# Mutating an antibody against a rhodanese-like protein

The target is a rhodanese-like domain-containing protein from Mollicutes, possibly one domain of it: MKNSIEISNEKFFELLDKGWQVIDVRDKYEYENFEKFLPSLNISYPEVLEDVKKKWPNLDAKLIFVCNHGNRSGLTARYLHKLGYFNVYVLDTGIAGL

The starting binder is an antibody Fv: VH: QVQLQQSGAEVKKPGESLKISCKGSGYNQTKFFRGWVRQMPGKGLEWMGIIRLRYSFIRYSPSFQGQVTISADKSISTAYMQWSSLKASDTAMYYCARRPFYITIPSSGNPDPNRPIWGQGTMVTVSS VL: DIQMTQSPSTLSASVGDRVTITCRASQSINGMSAWYQQKPGKAPKLLIYQATNLQSGVPSRFSGSESGTEFTLTISSLQPDDFATYYCQQGSYFRLTFGQGTKLEIK

Here is the predicted structure of the unmutated complex.
């Protein structure tokens, strides 16, 4: 494994202090009705996959994907990594562990 | 109903150590940050640092990095601030405050997760 | 490190006046601001959180607004109880950065 994309809570907070953006990949109902981290931008997992380069034209974008437990966010980050976005991480615990 | 109770006022001499406390009551406070704020006599409010009690994540204001130690005992919902060697310039009111961790909770069992809550303050006087 | 620049430092006004206190953040913080009132010997009292939400028990003459990096506290008609020092605070990320304070004095 080249580099783990799953990060600990401590690393998550360290990256936030350095200006990394949080993307919540849950659907809109989940984001509106359940516990969420702010500030964050809600872009559902299917929505991210539709047009990554339009959303983040710069491959150096610094992104942390979150969901409830890390599953959808892990899939999202791995997809972006294949597209050349190497500054992407997943909160391993999901929002549930924060 | 949620309260932050700070330890009592302190009168100390330069060079002495000190540890002050901030205990939360009511709801379980471990999911929130506990922050420390200094107010020097006649001056404004200055944040000093924060700690998340759940796993002792700590961040200091740059001005206070290395000047104090923030710690916690989550089993008693208590945050601490400690000086190893007090200076006269440490004379101030010290507040603790609970702040949300940027986790917004819909109106369920947590009765206002976005509202800061403040302790009553601990006056620390350092003089020879 | 986000800076909050609060103005004015001192404001003299009369009962019944409309007053406005402004804070400017050094970068955007998307509505994560708060306003506090403090009287001598007391802990700060929350007035407004998340830019525009009035804290329970705070009179409706207090209001908050946000435009870009600027945050404003307005008191529509000053009362005797409103003479105090006011602080803005930004709550973005982990930082509790305060403005320098505005002392509101009776004219």

The target site combines helical residues, including Asn9, Phe13, Leu16 and Asp17, with loop residues from Phe34 to Pro39 and Leu98. Numbering runs sequentially along each chain, without an antibody scheme. Every structure, gain, loss and tie here is a computational estimate, not a measurement.

## Trial 1

Problem: Is heavy-chain Tyr55Ile with Tyr102Ile predicted to be beneficial, detrimental or neutral?

Solution: Beneficial, and the pair becomes the running best. In CDR-H3, Tyr102 met only target Phe37, while Ile102 also reaches Glu35, Lys36 and Leu98. In CDR-H2, Ile55 gives up target Phe13 and just grazes Asn9 and Glu10, while heavy-chain Phe33 gains Phe13. Compact isoleucine may fit the target loop better, but neither mutation is tested alone.

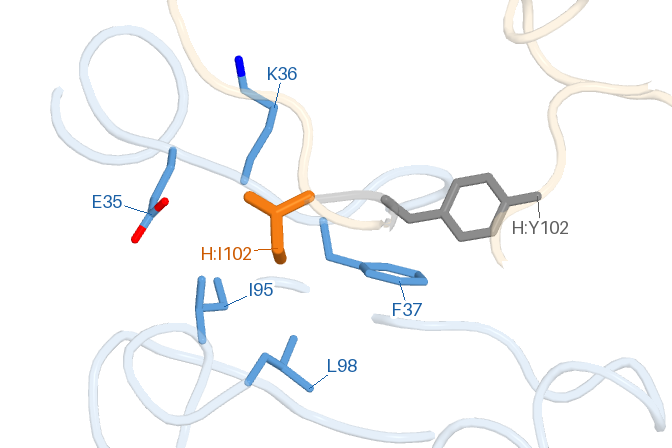
Heavy-chain Tyr102Ile near target Glu35, Lys36, Phe37 and Leu98, with the old side chain gray and overlaid on the new pose, the new one orange and the target blue. Each close-up shows one of several predicted models, with close polar atoms joined by dashes; the text follows the consensus of the predictions, so the two can differ.

## Trial 2

Problem: Is light-chain Tyr93Gly likely to gain or lose affinity?

Solution: Likely neither, so the running best stays. This CDR-L3 tyrosine rests against target Leu16, Phe37 and Pro39, whereas glycine only brushes Pro39. Heavy-chain Phe101 picks up Phe37, perhaps compensating.

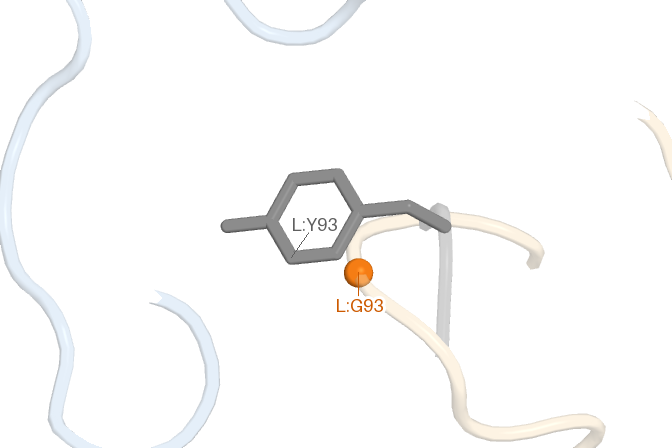
Light-chain Tyr93Gly, old overlaid on new, with no target residue close enough to draw.

## Trial 3

Problem: True or false: heavy-chain Arg59Lys is predicted to bind less tightly than the running best.

Solution: False; predicted binding is roughly equal, and Arg59 stays. Both side chains form a salt bridge from CDR-H2 to target Asp17, so either positive residue seems to serve.

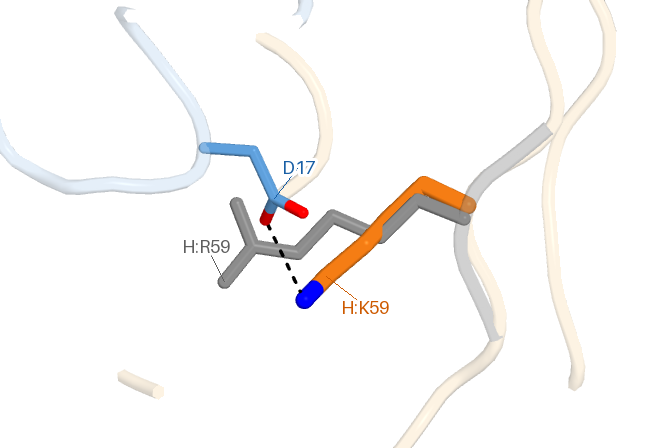
Heavy-chain Arg59Lys beside target Asp17, old overlaid on new.

## Trial 4

Problem: What is the computed verdict on light-chain Tyr93Phe?

Solution: Neutral, and it is not kept. The ring retains target Leu16, Phe37 and Pro39 and adds Phe13. The tyrosine hydroxyl appears dispensable.

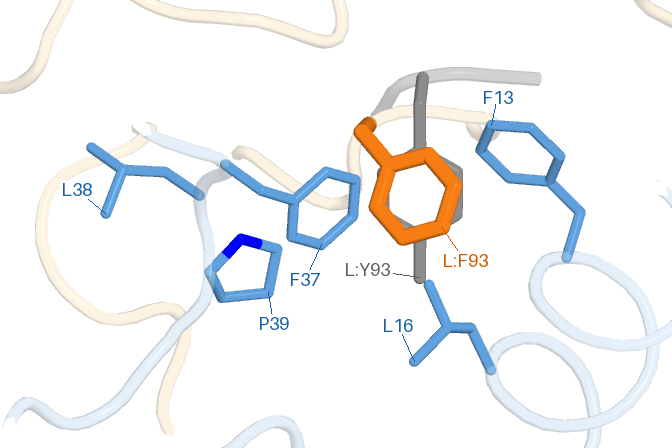
Light-chain Tyr93Phe among target Phe13, Leu16, Phe37 and Pro39.

## Trial 5

Problem: Going by the prediction, would I regret ordering heavy-chain Lys31Tyr, Arg59Tyr and Phe101Val with light-chain Tyr93Met?

Solution: Probably; predicted binding is far worse, and the set is dropped. No reliable pose emerges, so the new contacts are unknown. Lys31 in CDR-H1 and Arg59 had formed salt bridges to target Glu35 and Asp17, which tyrosine cannot do. That may contribute, though two rings at the interface also change.

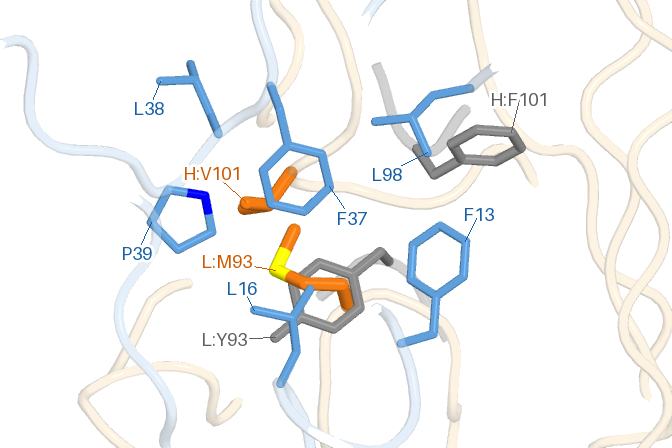
Light-chain Tyr93Met and heavy-chain Phe101Val, with target Phe13, Leu16, Phe37 and Leu98.

## Trial 6

Problem: Does heavy-chain Phe101Leu do anything to predicted binding?

Solution: Not really, and Phe101 stays. Its ring lies against target Phe13 and Leu98, while leucine makes light contact with these and Phe37. A smaller nonpolar group seems adequate here.

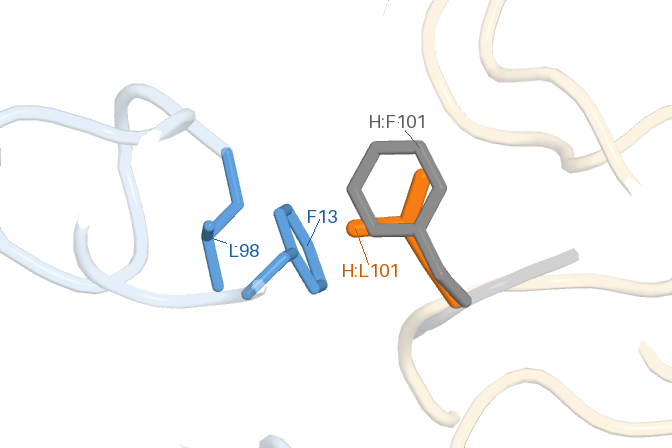
Heavy-chain Phe101Leu with target Phe13 and Leu98.

## Trial 7

Problem: Which predicted label fits heavy-chain Arg54Met: beneficial, detrimental or neutral?

Solution: Neutral, so it is set aside. This CDR-H2 arginine hydrogen-bonds to target Asn9 and the Gly97 backbone, and methionine holds no lasting contact. Those bonds may be worth little because water can replace them.

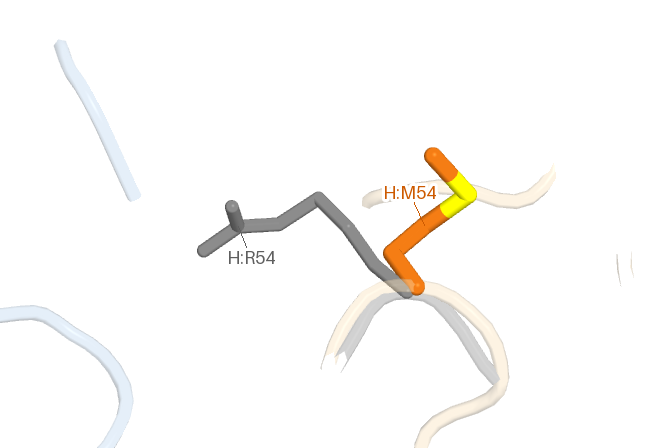
Heavy-chain Arg54Met, old overlaid on new, with no target residue close enough to draw.

## Trial 8

Problem: Should affinity be expected to rise or fall with heavy-chain Lys31Met, Phe57Tyr and Arg59Tyr plus light-chain Arg95Asn?

Solution: It is expected to fall sharply, and the set is discarded. The complex cannot be modelled with confidence. Phe57 had contacted target Glu10 and Phe13, and the other mutations remove the charges paired with target Glu35 and Asp17. As in trial 5, lost salt bridges are a plausible but unisolated cause.

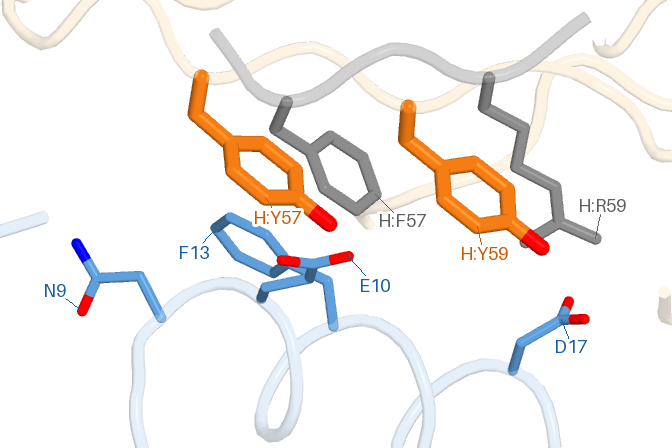
Heavy-chain Phe57Tyr and Arg59Tyr with target Glu10, Phe13 and Asp17.

## Trial 9

Problem: True or false: heavy-chain Ile105Pro weakens predicted binding.

Solution: False; it is predicted to bind more tightly and becomes the running best. Ile105 only skimmed target Glu32, Phe34 and Lys36, while proline settles against Asn33 and Phe34. Its ring may also stiffen CDR-H3 in a suitable shape. The gain comes even though heavy-chain Arg52 loses a hydrogen bond to the target Leu98 backbone.

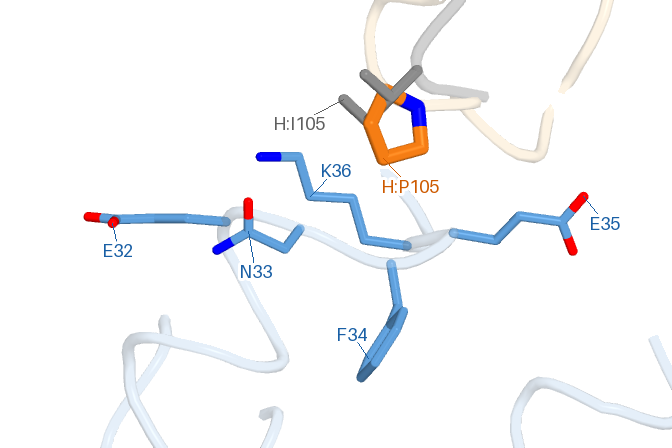
Heavy-chain Ile105Pro along target Glu32 to Lys36.

## Trial 10

Problem: What is the predicted verdict on heavy-chain Gln29Phe and Arg54Lys with light-chain Gln55His and Phe94Val?

Solution: Beneficial, and all four carry forward. Heavy-chain position 29 and light-chain position 55 stay clear of the target, and Lys54 loses arginine's hydrogen bonds. In CDR-L3, Val94 keeps target Asp17 but releases Phe13 and Leu16. Heavy-chain Thr104 gains a hydrogen bond to target Glu35, which may help, but no single mutation can be credited.

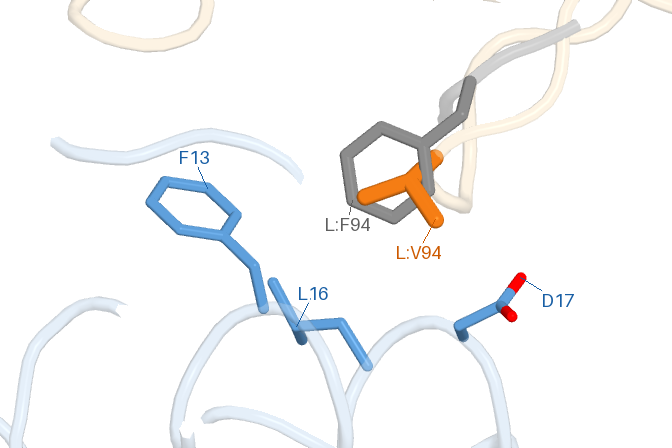
Light-chain Phe94Val with target Phe13, Leu16 and Asp17.

## Trial 11

Problem: Do the predictions suggest I would regret ordering heavy-chain Arg52Tyr, Phe101Gln and Ser107Thr with light-chain Met32Pro?

Solution: Yes; predicted binding is much worse, and none is kept. Tyr52 retains target Phe13 but loses the hydrogen bond to Asn9. Polar Gln101 trades target Phe37 and a backbone bond with Leu38 for contact with Leu98. Pro32 abandons target Leu38 and Pro39, while position 107 remains out of contact. Several of these losses could add up.

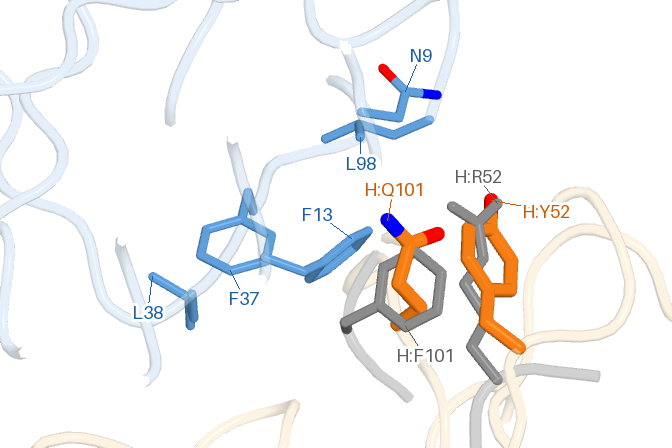
Heavy-chain Phe101Gln and Arg52Tyr with target Asn9, Phe13, Phe37 and Leu38.

## Trial 12

Problem: Does light-chain Met32Pro alone change predicted binding?

Solution: Yes, it weakens it, so Met32 stays. Methionine reaches from CDR-L1 to target Leu38 and Pro39, and proline does not. Heavy-chain Phe101 also loses its backbone bond with Leu38. The long nonpolar side chain seems useful, though this drop is smaller than in trial 11.

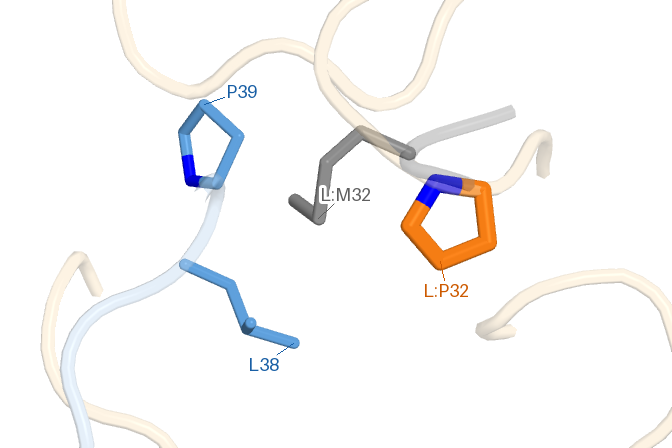
Light-chain Met32Pro with target Leu38 and Pro39.

## Trial 13

Problem: Is heavy-chain Phe101Val computed to be beneficial, detrimental or neutral?

Solution: Neutral, and the running best stands. Valine keeps target Phe13 but loses Phe37 and the Leu38 backbone bond. New contacts elsewhere, including a salt bridge from heavy-chain Arg59 to target Glu14, may offset this.

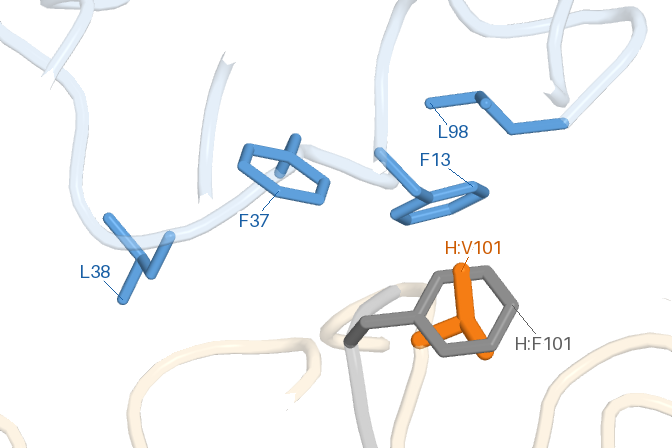
Heavy-chain Phe101Val with target Phe13, Phe37 and Leu38.

## Trial 14

Problem: Is light-chain Val94Phe likely to gain or lose affinity?

Solution: Affinity probably holds, and Val94 stays. The restored ring regains target Phe13 and Leu16 to no evident advantage. This suggests that shrinking it did not drive the gain in trial 10.

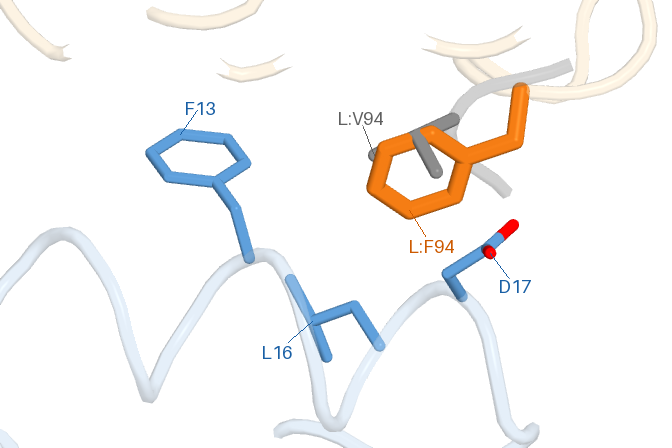
Light-chain Val94Phe with target Phe13, Leu16 and Asp17.

## Trial 15

Problem: True or false: heavy-chain Phe101Asp is predicted to bind less tightly than the running best.

Solution: True, by a wide margin, and it is dropped. Aspartate keeps the backbone bond with target Leu38 but loses Phe13 and Phe37, and heavy-chain Arg52 lets go of target Asn9. Since leucine and valine are tolerated, the likely trouble is a negative charge in a nonpolar patch.

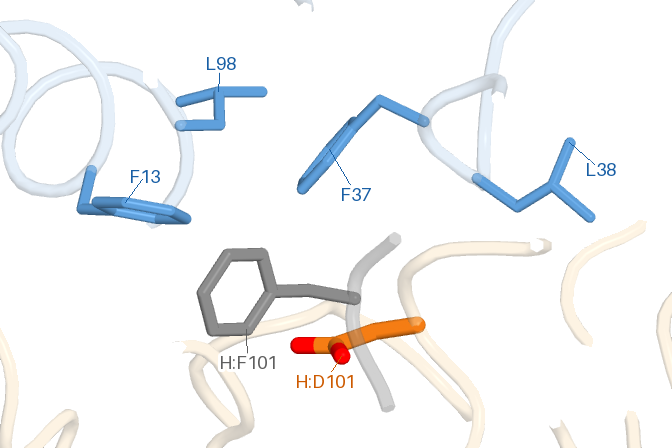
Heavy-chain Phe101Asp with target Phe13, Phe37 and Leu38.

## Trial 16

Problem: What is the modelled verdict on heavy-chain Phe33Ile with Arg52Lys?

Solution: Detrimental, so neither is kept. In CDR-H1, Ile33 loses the ring's contact with target Phe13. In CDR-H2, Lys52 stays against Phe13 but drops the hydrogen bond to target Asn9. Either loss could be responsible.

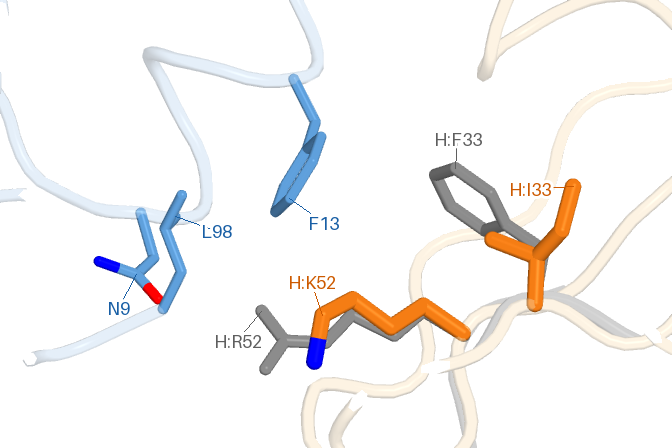
Heavy-chain Arg52Lys and Phe33Ile with target Asn9 and Phe13.

## Trial 17

Problem: On predicted binding, is heavy-chain Phe101Val with Pro105Val an order I would regret?

Solution: Probably; predicted binding gets worse, and the pair is dropped. Val101 again keeps only target Phe13. Val105 holds target Phe34 but loses Asn33 and Glu35, and heavy-chain Thr104 loses its hydrogen bond to Glu35. Phe101Val alone was neutral, so suspicion falls on removing the proline.

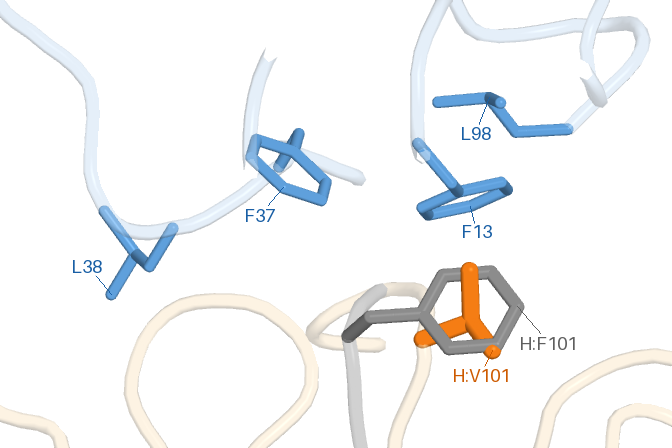
Heavy-chain Phe101Val with target Phe13, Phe37 and Leu38.

## Trial 18

Problem: Does light-chain Tyr93Gly affect the predicted binding of the present running best?

Solution: Yes, it strengthens it, and the mutation is kept. Tyrosine now only grazes target Pro39, and glycine lightly meets Leu16 and Pro39, so contacts do not explain the gain. The same mutation was neutral in trial 2, suggesting that its effect depends on the surrounding design.

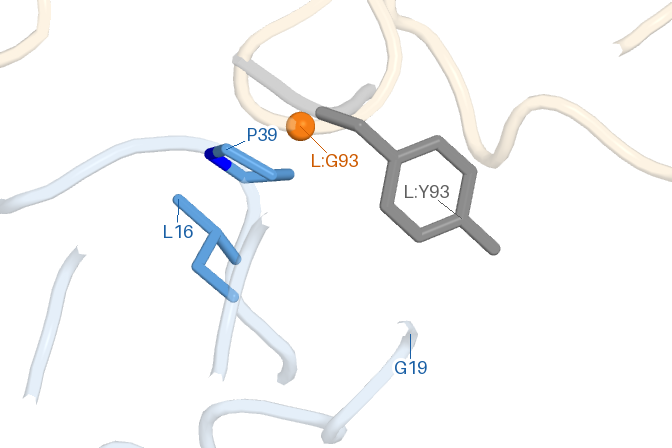
Light-chain Tyr93Gly with target Leu16, Gly19 and Pro39.

## What the target wants

The design from trial 18 is the overall best, predicted to bind far better than the start, with a confidently modelled interface: VH: QVQLQQSGAEVKKPGESLKISCKGSGYNFTKFFRGWVRQMPGKGLEWMGIIRLKISFIRYSPSFQGQVTISADKSISTAYMQWSSLKASDTAMYYCARRPFIITPPSSGNPDPNRPIWGQGTMVTVSS VL: DIQMTQSPSTLSASVGDRVTITCRASQSINGMSAWYQQKPGKAPKLLIYQATNLHSGVPSRFSGSESGTEFTLTISSLQPDDFATYYCQQGSGVRLTFGQGTKLEIK

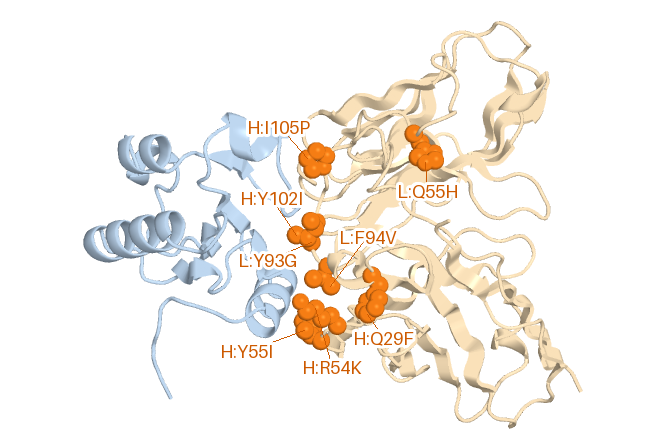
The final complex, with the target pale blue, the binder pale orange and the side chains that differ from the start as orange spheres.

The predictions favor nonpolar cover for target Phe13 and Phe37, supplied by heavy-chain Phe33, Phe57, Phe101 and Ile102. Position 101 tolerates leucine or valine. Along the target loop from Asn33 to Pro39, they favor heavy-chain Pro105 and light-chain Met32, with hydrogen bonds from the heavy-chain Ile103 backbone to target Lys36 and from Thr104 to Glu35.

The favored designs also keep positive partners for the target's acids: heavy-chain Lys31 for Glu35, and heavy-chain Arg59 (or lysine) and light-chain Arg95 for Asp17. Heavy-chain Arg52 bonds to target Asn9. The case for keeping these rests on combined mutations. Large rings seem unnecessary at light-chain positions 93 and 94, and glycine is favored at 93 in the final setting.

The predictions argue against aspartate at heavy-chain 101, proline at light-chain 32, replacing heavy-chain Phe33 and Arg52 together, and removing several salt bridges at once.